# A nanobody against a viral CARD

An arginine stands out from a helix of the target, a CARD domain-containing protein from Lymphocystivirus, and meets two acidic side chains of the starting nanobody.

Target sequence: MRTMNDVDILFKNRVMFIGNLSLSVINGLLDRLLEVKVFTESELEYCNEELKTKSDKIRFLVDSCRNKGNIASNIFLRVLYKLDNDVFSMIKF

Starting nanobody: QVQLVESGGGLVQAGGSLRLSCAASRSVTNPNLWGWYRQAPGKQRELVADILIHGSAEYADSVKGRFTIARDNAKNTAYLQMNSLKPEDTAVYYCNADTRGGSGIELWGQGTQVTVSS

This is the structural model for those sequences.
């Protein structure tokens, strides 16, 4: 039986992230993803300036990391662990 | 009361190997993260490696390629396999666990001495 990869973990937990991630955690994820060059400055600007709701920002973050692959999805999970252990503890693996 | 119990430390020649183990004293929820830290005399405690509940591991640059962290969730135990040991690896090694749940209570072991002779 194959274990679920990080792309699939993000998808499985997508609704939970939308319901539980804070703006401070969203901003922390964006900052770290830019720092490690997973996201571009244009992606940060798009998320910050064009997306109106917290829920839309979370959808963008989750879906973009999944689309970029397992390394980006792993970074999402690692950063989430550091920023919000309570939400991380809600993840279904 | 949950405690962490380290084992596997000792004296070894440079180039040798050791395997450290750390177990929680009671079977409770598997920690979100297990970590190994080390502290040499006169130095700050430093992170050596950590591993998240789903198996994602990270390492200090100084040990990459030589050390491997693993966890056995069924046994509620973490391991640090240390290969190609150098005298610079001499330190007290501490295991650390971040419990699952809202509080995120951090637990530490008492430490185990690793001494690498030249």
């Amino acid at each position: 039986m194959r274990t679920m990869n990080d792309v699939d973990i993000l998808f499985k937990n997508r609704v939970m992230f939308i319901g539980n991630l804070s703006l401070s955690v969203i901003n922390g994820l964006l900052d770290r993803l830019l720092e490690v060059k997973v996201f571009t400055e244009s992606e940060l600007e798009y998320c910050n300036e064009e997306l109106k709701t917290k829920s839309d920002k979370i959808r963008f973050l989750v879906d973009s990391c999944r689309n970029k692959g397992n390394i980006a999805s792993n970074i999402f999970l690692r950063v989430l662990y550091k920023l919000d252990n309570d939400v991380f503890s809600m993840i279904k693996f | 009361q949950v405690q962490l119990v380290e084992s596997g430390g000792g004296l070894v020649q440079a180039g040798g190997s050791l395997r450290l183990s750390c177990a929680a004293s009671r079977s409770v929820t598997n920690p979100n993260l297990w970590g190994w830290y080390r502290q040499a005399p006169g130095k700050q405690r430093e992170l050596v490696a950590d591993i998240l509940i789903h198996g994602s591991a990270e390492y200090a640059d100084s040990v990459k390629g030589r050390f491997t962290i693993a966890r056995d969730n069924a046994k509620n135990t973490a391991y640090l396999q240390m290969n190609s040991l150098k005298p610079e690896d001499t330190a007290v090694y501490y295991c650390n666990a971040d419990t699952r749940g809202g509080s995120g209570i951090e637990l530490w072991g008492q430490g185990t001495q690793v001494t690498v002779s030249s």

That arginine is Arg78, and its partners are Asp50 and Glu58 in the binder's CDR2 loop (numbering is sequential, not an antibody scheme). CDR2 also reaches the target's Asp6, Ile9, Asn74 and Phe93, while CDR1 and CDR3 gather around its Tyr81, Asn85 and Ser89. Every structure and change in binding here comes from computation, not measurement. Each design adds substitutions to the best design so far, and only improvements carry forward.

## Around the target's Arg78 and Tyr81

What happens when the nanobody takes D50R and T99I? It is predicted to bind far more weakly. The binder's Asp50 starts in a salt bridge with the target's Arg78, while Thr99 only grazes Asn85. The variant cannot be placed reliably, so repulsion between the two arginines is an inference.

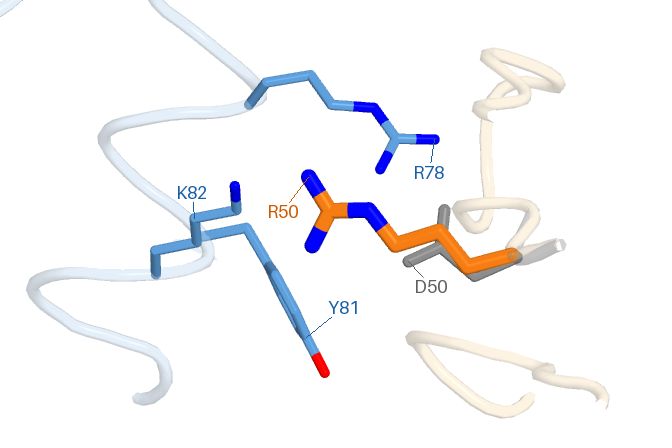
D50R, overlaid on the earlier pose near Arg78, Tyr81 and Lys82, with the old side chain gray, the new one orange and target residues blue. Only one of the repeated predictions is pictured each time, with dashes for its possible hydrogen bonds; the text counts only contacts that most of the models share.

How about L33I with G102L? Predicted binding is weaker. Ile33 still rests against the target's Tyr81, and position 102 still hardly reaches its Asp86, but the binder's Leu52 loses contact with Tyr81. Isoleucine branches closer to the backbone, which may disturb the neighboring fit.

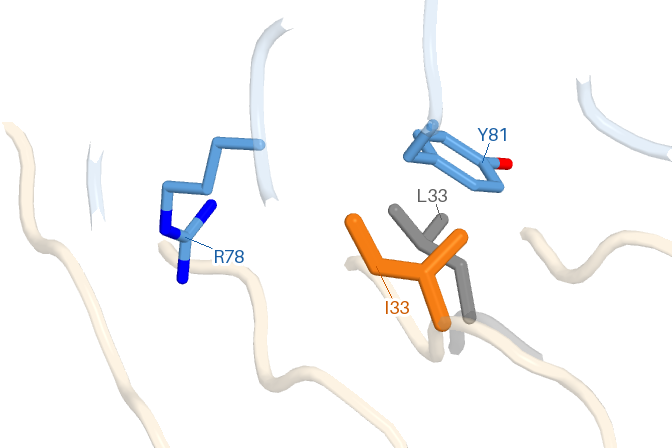
L33I beside the target's Arg78 and Tyr81.

What do L33Y and I51V do? This design is predicted to bind more tightly, and both substitutions carry forward. Tyr33 keeps the contact with the target's Tyr81, position 51 stays marginal, and the binder's Gly101 gains a backbone hydrogen bond to Ser89. The pair may help CDR3 settle, though neither earns the credit alone.

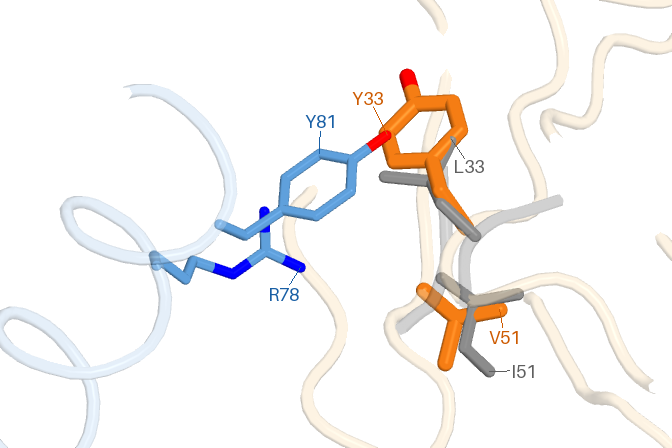
L33Y and I51V with the target's Arg78 and Tyr81.

Do H54I and A57W change anything? Predicted binding is about the same, so neither is kept. Ile54 gives up histidine's hydrogen bond to the target's Asp6 and its contact with Ile9, retains Leu77 and Phe93, and reaches Phe88 as the binder's Ile53 leaves it. Trp57 stays peripheral. Nonpolar contact may offset the lost bond.

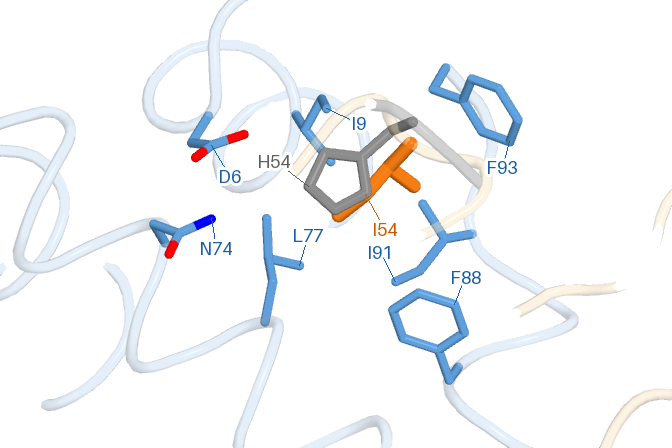
H54I among the target's Asp6, Ile9, Leu77, Phe88 and Phe93.

What follows from D50E and D98N? The predicted effect is strongly negative. Glu50 keeps the salt bridge to the target's Arg78, Asn98 keeps the hydrogen bond to Tyr81, and the binder's Thr99 even gains a backbone bond to Asn85. These contacts do not explain the loss.

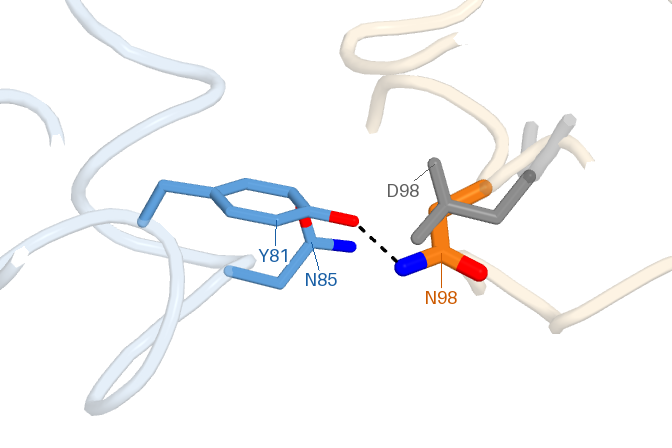
D98N beside the target's Tyr81 and Asn85.

And if D50R comes with L52V? Predicted binding is much weaker, with no dependable placement on the target. The acid facing the target's Arg78 is gone again, and valine may be too short to replace Leu52 against Arg78, Tyr81 and Phe88.

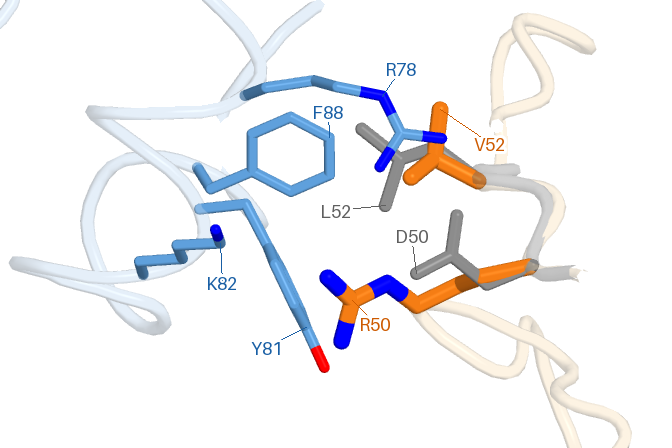
L52V and D50R overlaid on the earlier pose, near the target's Arg78, Tyr81, Lys82 and Phe88.

## Around the target's Asn85

Where do W34M and D98S lead? Predicted binding is stronger, making this the best design so far. Position 34 has no lasting target contact either way, and Ser98 touches and hydrogen-bonds to the target's Tyr81 as aspartate does. What is new is that the binder's Thr99, Gly101 and Gly102 all make backbone hydrogen bonds to Asn85, suggesting a better-seated CDR3.

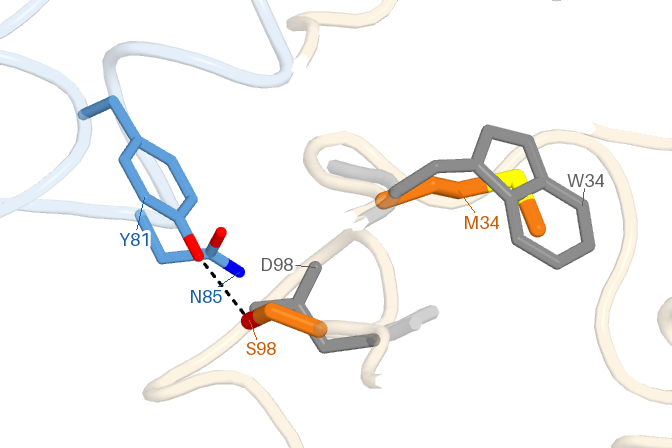
D98S and W34M with the target's Tyr81 and Asn85.

What would you expect from T99I and G104A? The predicted effect is negative. Ala104 now leans on the target's Asn85, but position 99 loses its backbone bond there, and the binder's Gly102 loses backbone bonds to Asn85 and Asp86. The added contact seems a poor trade.

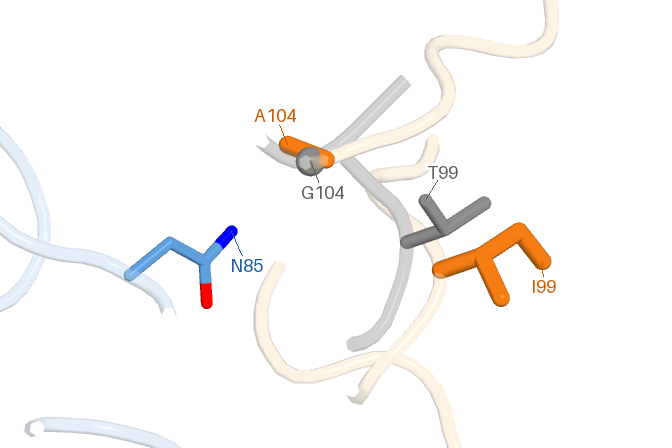
T99I and G104A around the target's Asn85.

How does the binder respond to N32F and E58N? It is predicted to bind far more weakly, and no trustworthy arrangement emerges. Phenylalanine cannot supply Asn32's side-chain hydrogen bonds to the target's Asn85 and Ser89, nor can asparagine supply Glu58's salt bridge to Arg78. Either loss could be responsible.

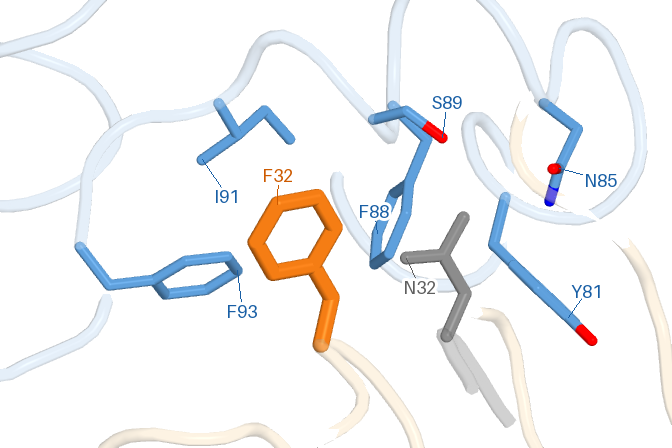
N32F near the target's Tyr81, Asn85, Phe88 and Ser89.

What about S98R with G102S? The predicted effect is positive, and both join the best design so far. Arg98 gives up a hydrogen bond to the target's Tyr81 but lies along both Tyr81 and Asn85. Ser102 makes fewer backbone bonds than glycine, yet keeps one to the target's Asp86 and nestles against it. Broader surface contact may outweigh the lost bonds.

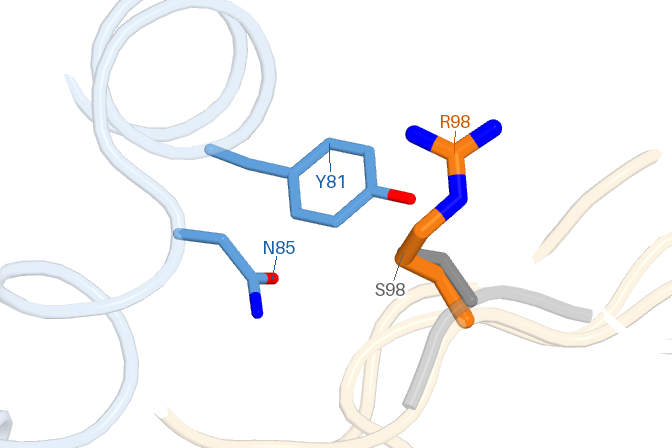
S98R beside the target's Tyr81 and Asn85.

## The flanks at the target's Ser89 and Asn74

What comes of D50N and G101V? The design is predicted to bind more weakly. Asn50 offers the target's Arg78 a hydrogen bond in place of a salt bridge. Val101 loses glycine's backbone bonds to Asn85 and Ser89, and the binder's Ser102 lets go of Asp86. A new backbone bond from its Arg100 to Ser89 apparently cannot compensate.

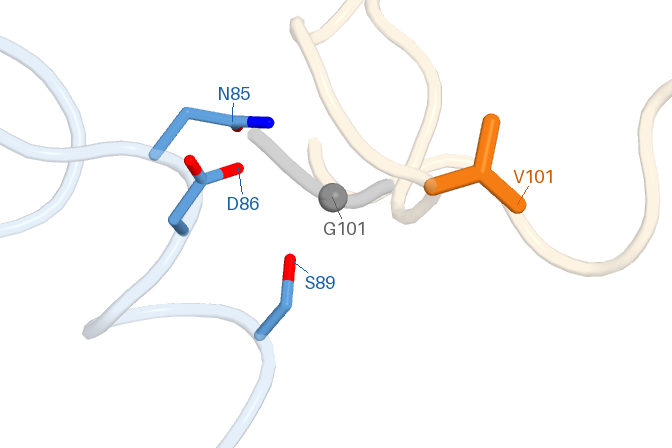
G101V near the target's Asn85, Asp86 and Ser89.

How do S56K and G101M fare? Predicted binding is far weaker. Lys56 touches the target's Asp6 but lacks serine's hydrogen bond to Asn74, and the binder's His54 leaves Ile9. Met101 loses the same bonds as valine, and Ser102 again detaches. The loop may need a backbone shape that glycine adopts most easily.

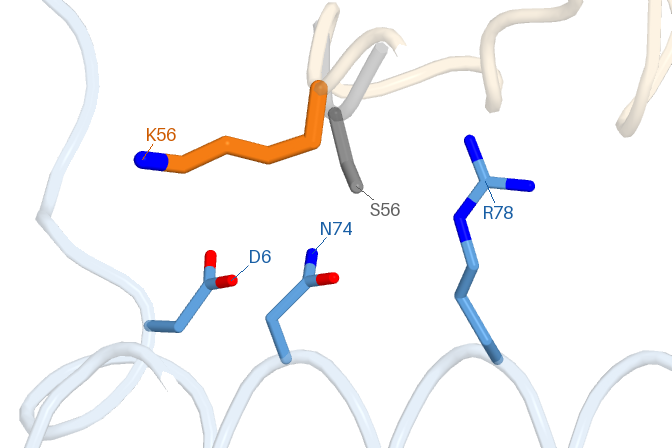
S56K among the target's Asp6, Asn74 and Arg78.

What if S56V accompanies T99I? The predicted effect is strongly negative. Val56 keeps the backbone bond to the target's Arg78 but has no hydroxyl for Asn74. Ile99 retains its bond to Asn85 this time, while the binder's Ser102 sits less snugly against Asp86. The missing hydroxyl is a plausible cause, though not an isolated one.

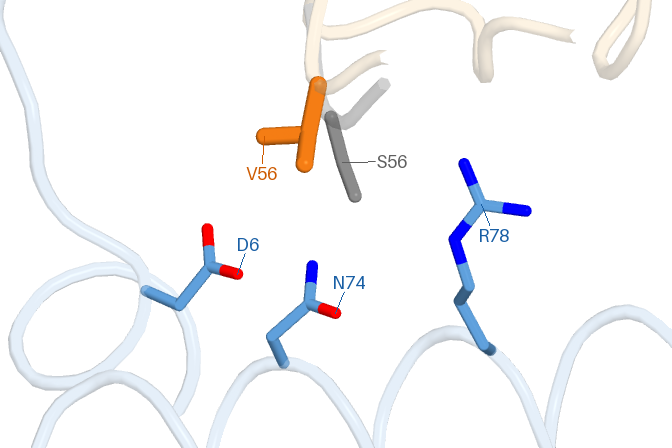
S56V among the target's Asp6, Asn74 and Arg78.

And Y33F with G101N? This design is predicted to bind much more weakly. Phe33 still meets the target's Tyr81, but Asn101 loses the bonds to Asn85 and Ser89, and Ser102 parts from Asp86, although Arg100 gains a backbone bond to Ser89. Branched, flexible and polar replacements all break the same contacts, which points to glycine itself.

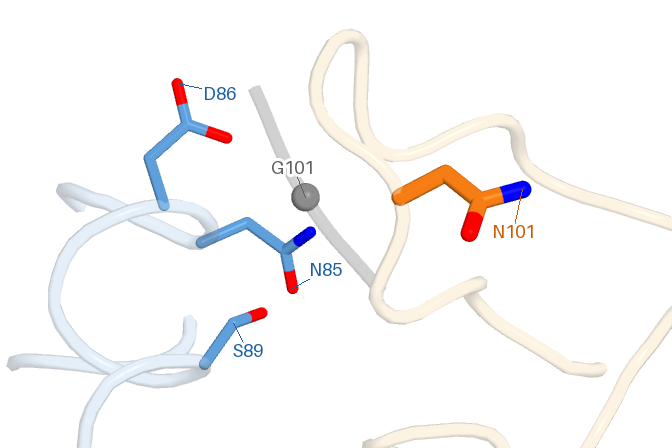
G101N near the target's Asn85, Asp86 and Ser89.

## The target's aromatic patch and acidic edges

What is the effect of L52F and R100G? Predicted binding is much weaker. Phe52 holds the target's Phe88 but exchanges Arg78 and Tyr81 for Leu77, while Gly100 loses arginine's grip on Ser89. The nanobody shifts, and its Asn32 loses both hydrogen bonds and its contact with Tyr81. Extra bulk, a lost anchor or both may drive the move.

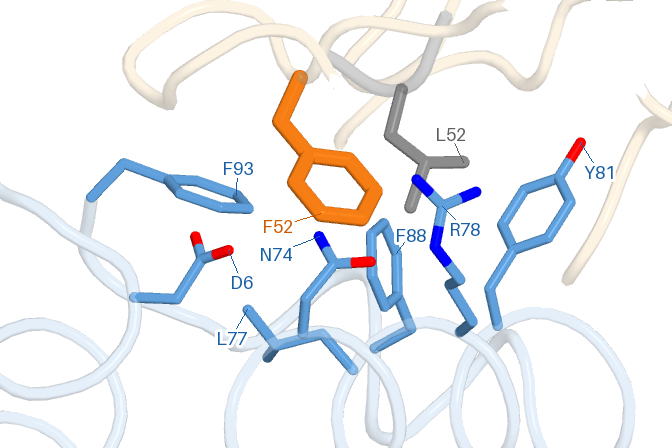
L52F among the target's Leu77, Arg78, Tyr81 and Phe88.

What if Y33L and S102G restore two starting residues? The predicted effect is roughly neutral, and the best design so far stands. Leu33 still contacts the target's Tyr81, and Gly102 trades serine's close fit for additional backbone bonds to Asn85 and Asp86. Tyr33 and Ser102 therefore look dispensable, at least when replaced together.

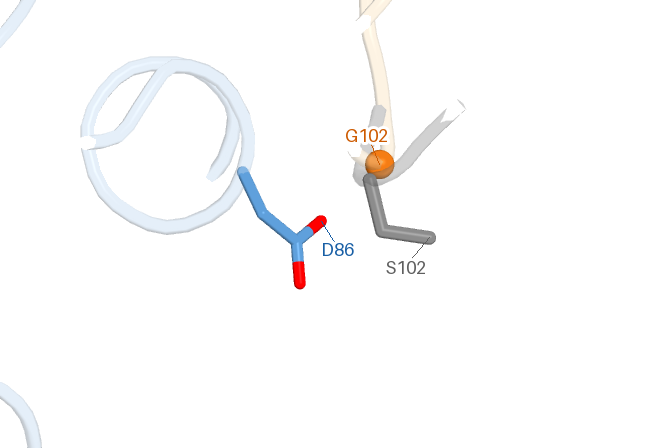
S102G beside the target's Asp86.

How do two tyrosines, R100Y and S102Y, behave? The design is predicted to bind far more weakly. Tyr100 turns from the target's Ser89 to Tyr81 and Asn85, and Tyr102 finds no stable partner. The binder's Asn32 and Arg98 lose contact with Tyr81, perhaps crowded out, and its Ile53 leaves Phe88.

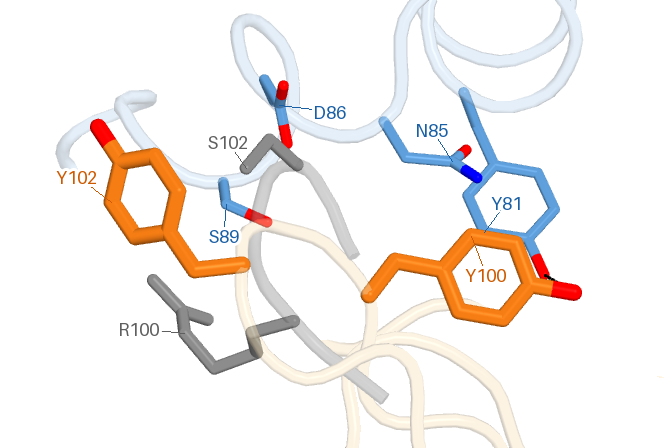
R100Y and S102Y with the target's Tyr81, Asn85, Asp86 and Ser89.

What do H54K and E58Q bring? Predicted binding is much weaker. Of histidine's target partners, Lys54 retains only Phe93, and Gln58 touches Arg78 without a salt bridge. The binder's Ser56 also loses Asn74. New contacts from its Asp50, Leu52 and Ser56 suggest that CDR2 rearranges without recovering those losses.

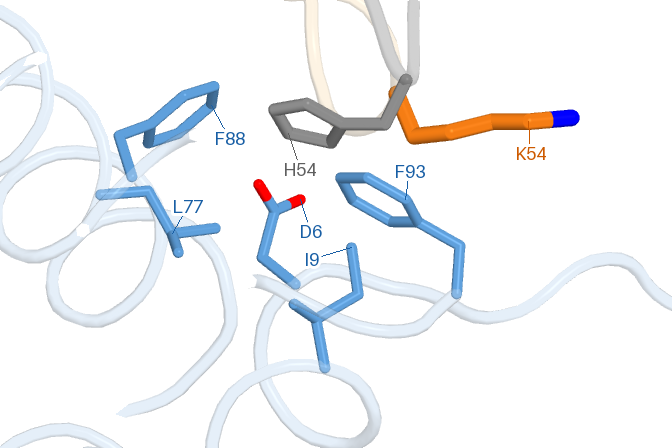
H54K among the target's Asp6, Ile9, Leu77 and Phe93.

## The whole interface

The best design overall carries L33Y, W34M, I51V, D98R and G102S, and is predicted to bind far more tightly than the start, with a confidently modelled interface.

Final sequence: QVQLVESGGGLVQAGGSLRLSCAASRSVTNPNYMGWYRQAPGKQRELVADVLIHGSAEYADSVKGRFTIARDNAKNTAYLQMNSLKPEDTAVYYCNARTRGSSGIELWGQGTQVTVSS

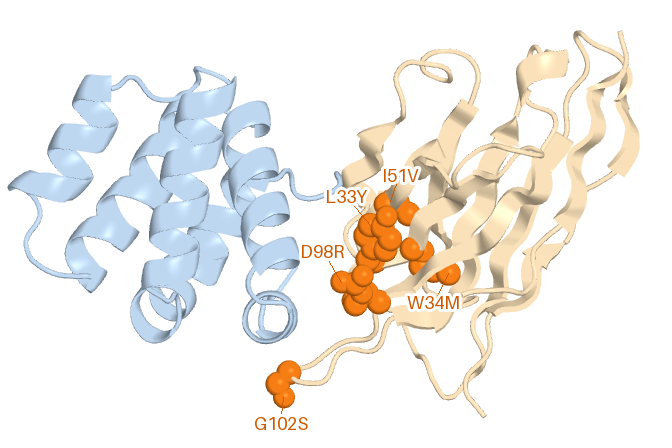
The final complex, with the target pale blue, the binder pale orange and side chains that differ from the start as orange spheres.

So what does this target want? Since substitutions come in pairs, each preference is an inference. In CDR2, the predictions favor Asp50 and Glu58 as acids around the target's Arg78, a small hydroxyl at Ser56 for Asn74, and medium-sized nonpolar Leu52 and Ile53 against the aromatic patch. The binder's His54 joins polar and nonpolar partners, though isoleucine appears tolerated.

In CDR1 and CDR3, they favor Asn32 bonding to the target's Asn85 and Ser89, tyrosine or leucine at 33 against Tyr81, and a long arginine at 98 across Tyr81 and Asn85. The binder's Thr99, Arg100, Gly101 and a small residue at 102 hold the loop against Asn85, Asp86 and Ser89.

The predictions disfavor neutralizing the binder's two CDR2 acids, placing arginine at 50, resizing Leu52, replacing Ser56, or adding any of the tested side chains at Gly101.